Researcher: The target is a bacterial DUF4440 domain-containing protein. What is its binding site like?

Target sequence: MSFQDETAAFFANYVDAFARRDADALSELWEPVGLFPSPGGNFAMPREAFRDHCVTLMDFYRQQGVVRPLGKLLSASELFPNVAQARMAYRMEGEAGALIAEWEHVYILRRSDRWRISLTIADGEMAAWTARGAQL

Starting minibinder: SNLTPEEIALKFSKEVKEMLPGMTLDEAVDLFKAYREKMNEKGYVSFDEFKQLAIDANGDLAKISDEELQNAHLKFLFHFVGSI

Predicted starting complex, target first:
């Protein structure tokens, strides 16, 4: 299986876990400590806290009317053996395919026994939610 | 794009004050600073921790519902962390 096929399968599984609202599955697709670099700092989140963060986000998405989270892998490259970068486009759809919000993520992944996400950069998401009138 | 870090913190604190009935601007600023300090220390702030930080800043949450606190906590999460 090619690197591109493996990466596409990883993110298909990731989006499916989101769609099922399976916080345990999502957290297991991350390294034990996930990183969230931002303009204001570099924040680290252990898996248990990350699982709780996932629950909070999925509840928020449901409150916003999201019924179908969709994702498309835009690009992926192996930077070093067992270290990769990927870019995803996310589209959150409501009933009847209505667009609620969309944004992109950048991910760094590492492979030990399997591929896991080490960090993500998603700074554009807040702007997307604010543009539709979410109370954030 | 054009705000200093202090101006951004103040703007955010004003928005939080509007979400939390009975909280003064000074208390919202104290909450922001405490949250930022906890983020720098631990990298995350749970809802229970957030609620305690709000108690420490305000002293009494009698006018503030759990839903209002949860919404404010979410606003902090997006400001400092974002999504996954």

Modeller: It is rich in aromatic residues. The binder's fourth helix lies against target His53, Leu57, Phe60 and Trp129, its second helix meets Phe43, and its tail reaches Tyr14, Phe18 and Tyr107. All structures and effects here are model predictions, plausible but unverified.

Researcher: Does the binder mutant Met39Glu/Lys42Glu/Phe80Trp gain or lose affinity?

Modeller: It is predicted to lose a great deal against the start. Binder Met39 and Phe80 originally rest on target Phe43, while Lys42 has no steady partner. Added charge and bulk may spoil that nonpolar patch, but the mutant has no reliable pose and no single replacement can be blamed.

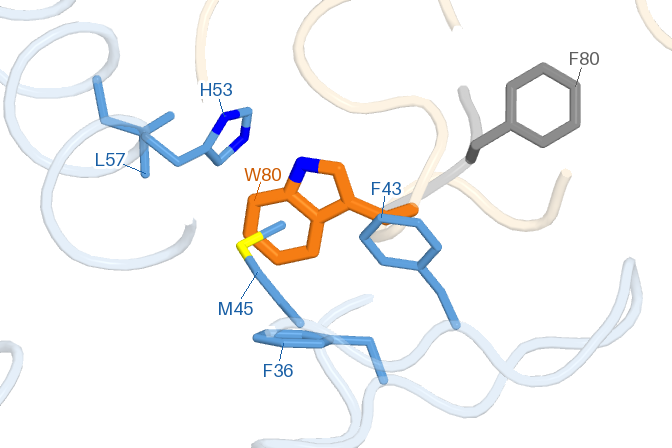
Phe80Trp near target Phe36, Phe43 and Met45, with the old side chain gray, the new one orange and target residues blue. Each close-up shows one of several predicted models, with close polar atoms joined by dashes; the text follows the consensus of the predictions, so the two can differ.

Researcher: How does Met39Trp/Val81Met fare against the start?

Modeller: Far worse in the predictions. Binder Val81 ordinarily fits among target Phe36, Met45 and His53, and binder Met39 meets Phe43. Both replacements are larger, so crowding is plausible, though the model cannot place this mutant with confidence.

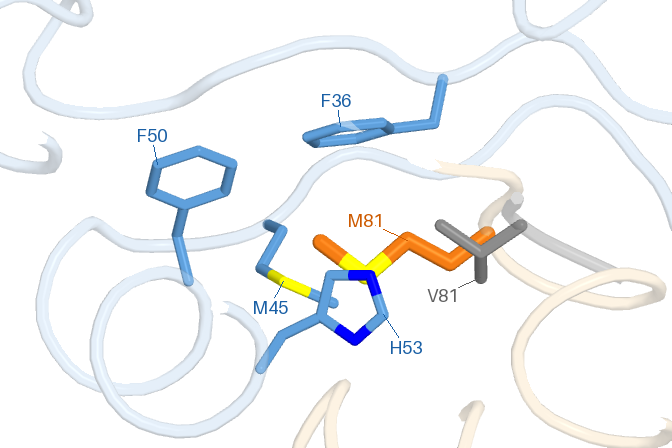
Val81Met among target Phe36, Met45, Phe50 and His53.

Researcher: What does Met39Lys/Phe78Trp/Phe80Glu do to affinity?

Modeller: It lowers predicted affinity, leaving no dependable pose. Two partners of target Phe43 become charged, and a larger ring replaces binder Phe78, which lies against target Leu57, Phe60, Glu125, Met126, Trp129 and Leu136. Either disturbance could contribute.

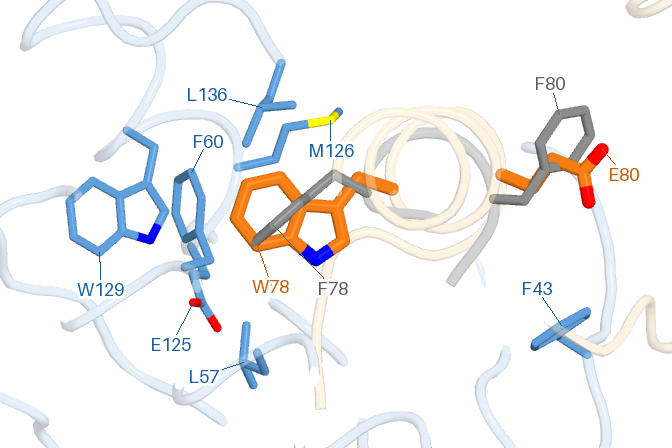
Phe78Trp/Phe80Glu with target Phe43, Phe60 and Trp129.

Researcher: Is Met19Asn/Tyr44Met/Leu74Arg likely to reinforce the interaction?

Modeller: No, it is expected to undermine it. In the start, binder Tyr44 touches target Met45 and Ala49, Leu74 touches target Phe60 and Leu136, and Met19 grazes target Gln135. Losing a ring and charging a nonpolar contact may both cost packing, but the new arrangement is uncertain.

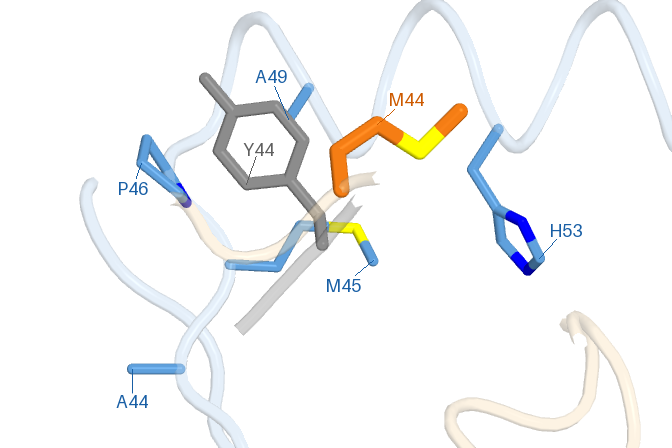
Tyr44Met beside target Met45, Pro46 and Ala49.

Researcher: Does Leu74Pro/Leu77Val/Phe78Glu bind more tightly or more loosely?

Modeller: Neither; predicted binding is about equal, so the start stays. Binder Pro74 meets target Thr56, Phe60 and Gln63, while Val77 keeps target His53 and adds Thr56. Binder Glu78 still touches Leu57, Phe60 and Trp129 but approaches the like charge of target Glu125. Contacts shift elsewhere too, and gains may offset losses.

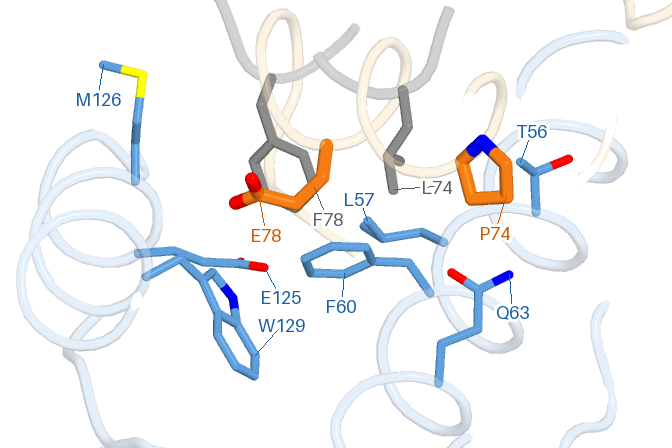
Leu74Pro/Phe78Glu with target Thr56, Phe60 and Glu125.

Researcher: Does Phe80Arg tighten or loosen the modelled complex?

Modeller: It loosens it greatly, and no convincing pose remains. This lone replacement removes the binder ring resting on target Phe43, suggesting that a flexible, charged side chain is a poor substitute for aromatic packing here.

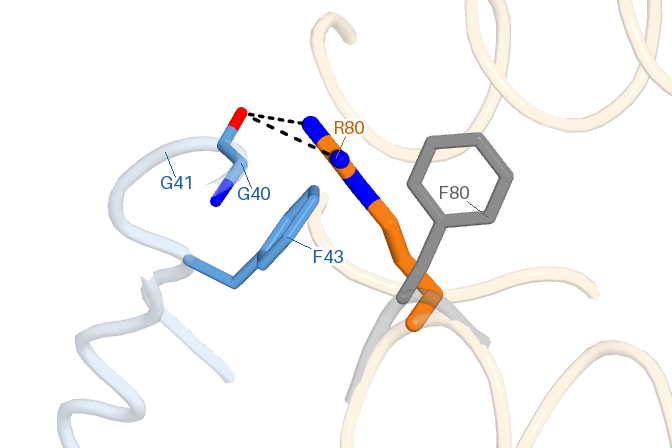
Phe80Arg near target Gly40, Gly41 and Phe43.

Researcher: Tell me whether Phe78Pro gains or loses affinity.

Modeller: It loses heavily in the model, with no trustworthy placement. Proline gives up the ring's broad contact around target Phe60 and Trp129. Since glutamate is tolerated here alongside other replacements, distortion of the binder's fourth helix may also matter.

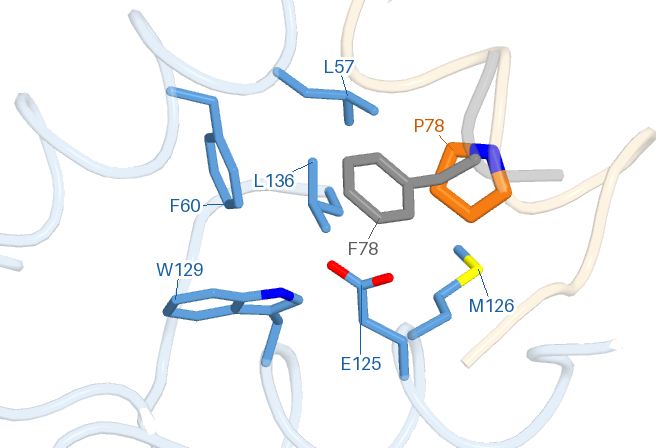
Phe78Pro laid onto the earlier design's pose, near target Leu57, Phe60 and Trp129.

Researcher: How does Tyr44Phe compare with the start?

Modeller: It fares better in the predictions and becomes the best design so far. Without its hydroxyl, this binder loop residue leaves target Met45, keeps Ala49 and reaches Asp52, His53 and Thr56. The ring probably settles better along that target helix, although binder Ser83 loses its hydrogen bond to target Glu125.

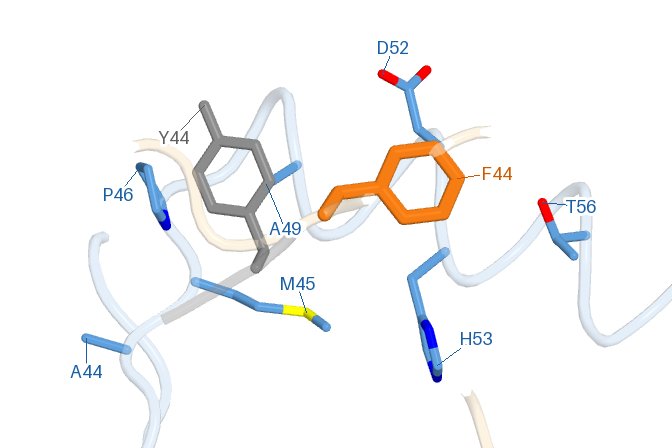
Tyr44Phe with target Met45, Ala49, Asp52, His53 and Thr56.

Researcher: With that carried forward, what does Arg36Lys do to affinity?

Modeller: Nothing meaningful; predicted affinity holds steady, and the replacement is dropped. In the binder's second helix, Arg36 only brushes target Phe43. Lys36 lies against that ring, as does binder Asn40, without evident benefit.

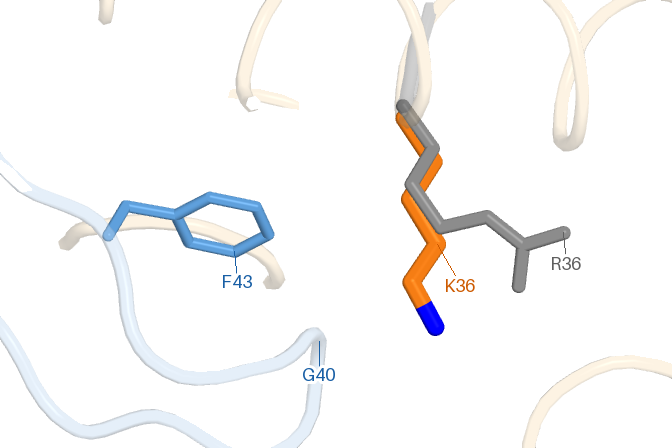
Arg36Lys beside target Gly40 and Phe43.

Researcher: Is Arg36Pro likely to reinforce the interaction?

Modeller: Yes, the model favors it, and it is kept. Binder Pro36 and Asn40 both meet target Phe43, while binder Ser83 trades hydrogen bonds with target Tyr61 and Glu125 for one with His105. The lysine mutant also gains the Phe43 contacts, so they cannot explain this alone; proline may reshape the helix usefully.

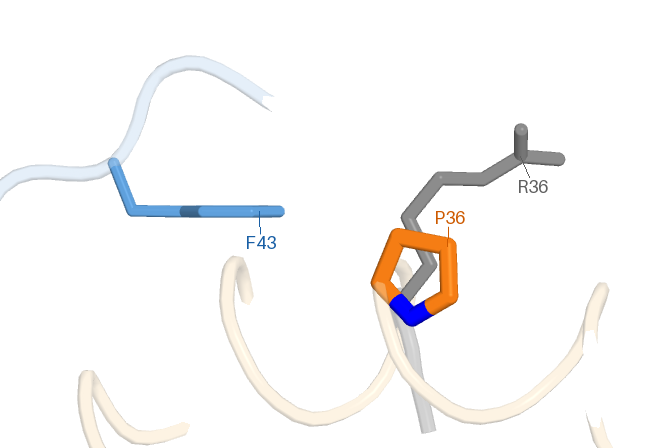
Arg36Pro beside target Phe43.

Researcher: Does Phe32Tyr/Leu77Ile bind more tightly or more loosely than the best design so far?

Modeller: More tightly, by prediction, and both replacements carry forward. Binder Tyr32 grazes target Gly40, where phenylalanine has no steady contact, and Ile77 eases away from target His53 and Thr56. Binder Val81 and Ile84 gain target Met45 and Leu26 respectively, while binder His79 loses its hold on Gly40. These mixed shifts offer no clear explanation.

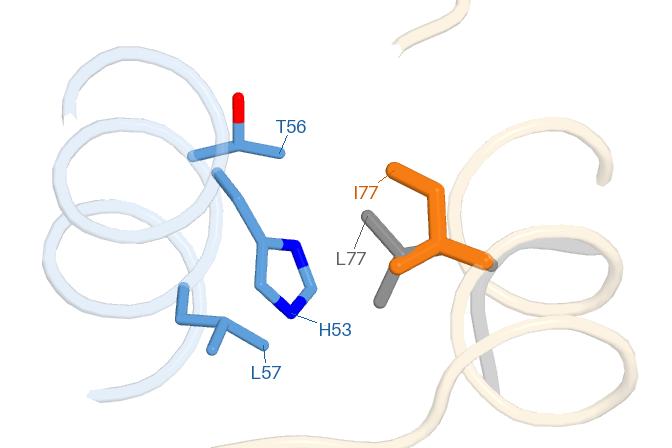
Leu77Ile near target His53, Thr56 and Leu57.

Researcher: In the model, does Ala9Met/Val81Ala/Ser83Gly tighten or loosen the complex?

Modeller: It tightens the modelled complex, giving the best design so far. Binder position 9 has no steady contact either way. Ala81 only skims valine's former partners, and Gly83 exchanges serine's hydrogen bonds to target His105 and Glu125 for a backbone bond to His53. Binder Ile84 leaves target Leu26, Phe50 and Leu57 for Tyr61 and Tyr90. Smaller residues may let the tail reseat, though no replacement is tested alone.

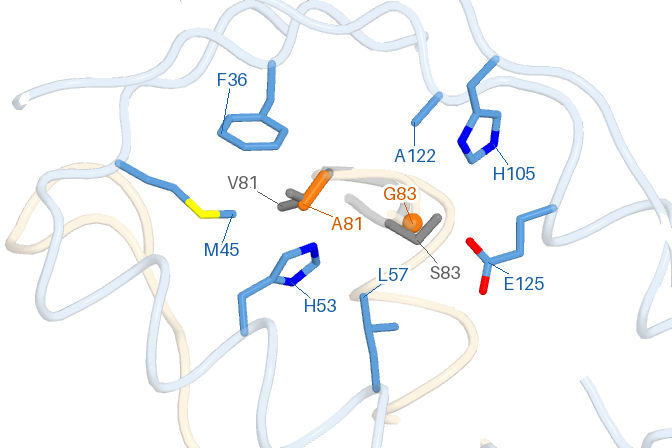
Val81Ala/Ser83Gly with target Phe36, His53, His105 and Glu125.

Researcher: Does adding His79Tyr gain or lose affinity?

Modeller: Neither; computed affinity is about unchanged, so histidine stays. Tyrosine keeps target Pro39 and adds Gly40 and Met126, but the backbone hydrogen bond to target Ser38 disappears. The binder's tail also loses bonds to target His53 and Tyr14 while gaining one to His105, so the changes may cancel.

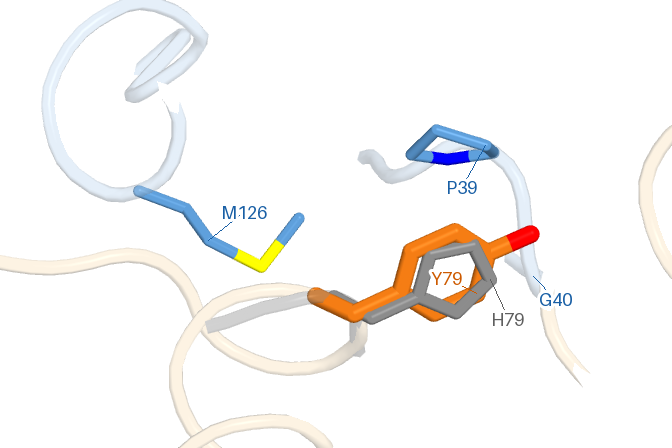
His79Tyr near target Pro39, Gly40 and Met126.

Researcher: How does Gly82Tyr fare against the best design so far?

Modeller: Far worse, the model predicts. Tyrosine reaches target Ser38 and Ala122, but binder positions 82 and 83 both lose their backbone hydrogen bonds to target His53. The tail probably needs glycine's small size or backbone freedom here.

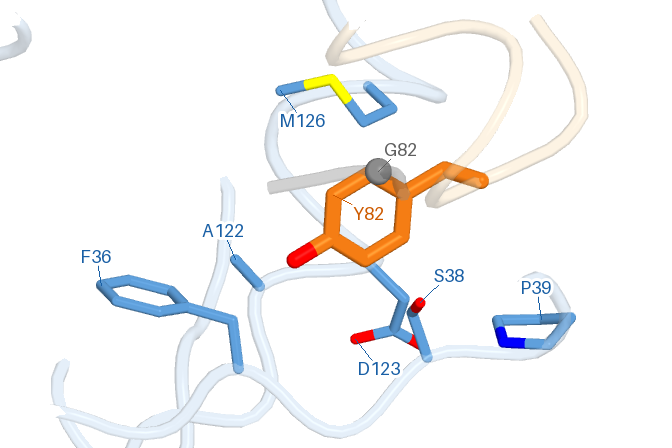
Gly82Tyr near target Ser38 and Ala122, with the old binder laid onto the new pose.

Researcher: What does Gly43Leu in the binder do to affinity?

Modeller: It sharply lowers predicted affinity. This loop glycine skims target Ala44, Met45, Pro46 and Ala49, whereas leucine rests only on Pro46, and binder Ile8 loses target Pro39. Such modest changes hardly explain the drop; the loop may need a shape that glycine adopts more easily.

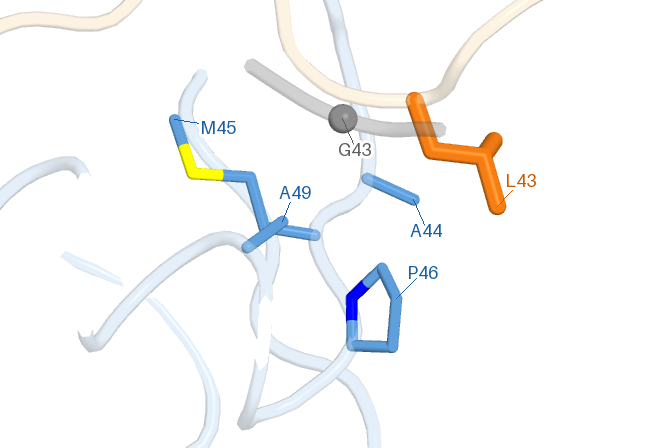
Gly43Leu beside target Ala44, Met45, Pro46 and Ala49.

Researcher: Is Met19Ser/Phe78Met likely to reinforce the interaction?

Modeller: No, it is predicted to weaken it. Binder Met19 touches target Leu136, which serine does not. Binder Met78 keeps target Phe60, Glu125, Met126 and Trp129 but loses Leu57 and Leu136. Reduced nonpolar coverage may be responsible, even though binder Leu74 picks up Leu136.

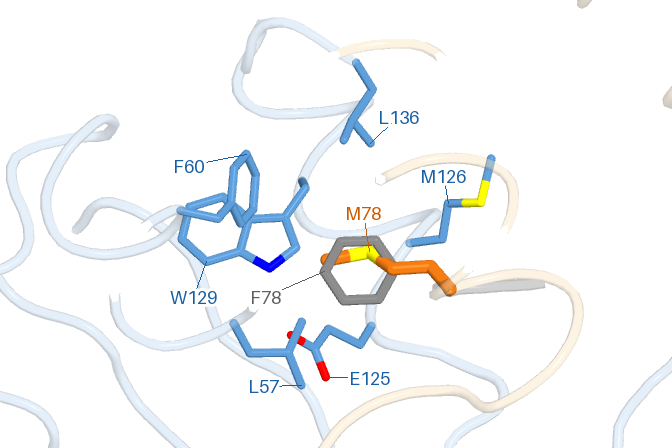
Phe78Met among target Leu57, Phe60, Trp129 and Leu136.

Researcher: Which design is best overall?

Modeller: The one carrying Ala9Met/Phe32Tyr/Arg36Pro/Tyr44Phe/Leu77Ile/Val81Ala/Ser83Gly, predicted to bind far better than the start.

Its sequence is: SNLTPEEIMLKFSKEVKEMLPGMTLDEAVDLYKAYPEKMNEKGFVSFDEFKQLAIDANGDLAKISDEELQNAHLKFIFHFAGGI

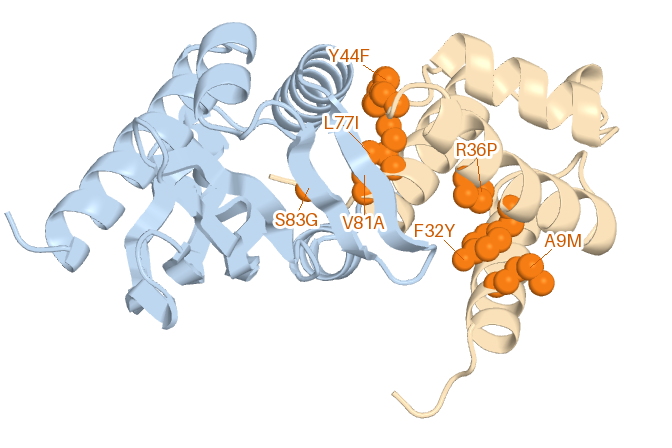
The whole final complex, with the target pale blue, the binder pale orange and side chains that differ from the start as orange spheres.

Researcher: What does this target want from a binder?

Modeller: The predictions favor phenylalanine at three binder positions: 44 against target Ala49, Asp52 and His53; 78 in the patch around target Phe60 and Trp129; and 80 on target Phe43, joined by binder Pro36, Met39 and Asn40. They also favor small residues at 81 to 83, though Ala81 and Gly83 are supported only as part of a group. The two glycines' backbones bond to target His53, and binder Ile84 sits among target Phe18, Tyr61, Tyr90 and Trp103.

They disfavor charge at binder position 80, proline at 78, and bulky replacements for Gly43 or Gly82. Charge or extra bulk at 39 also looks unfavorable, although that evidence comes only from combined replacements.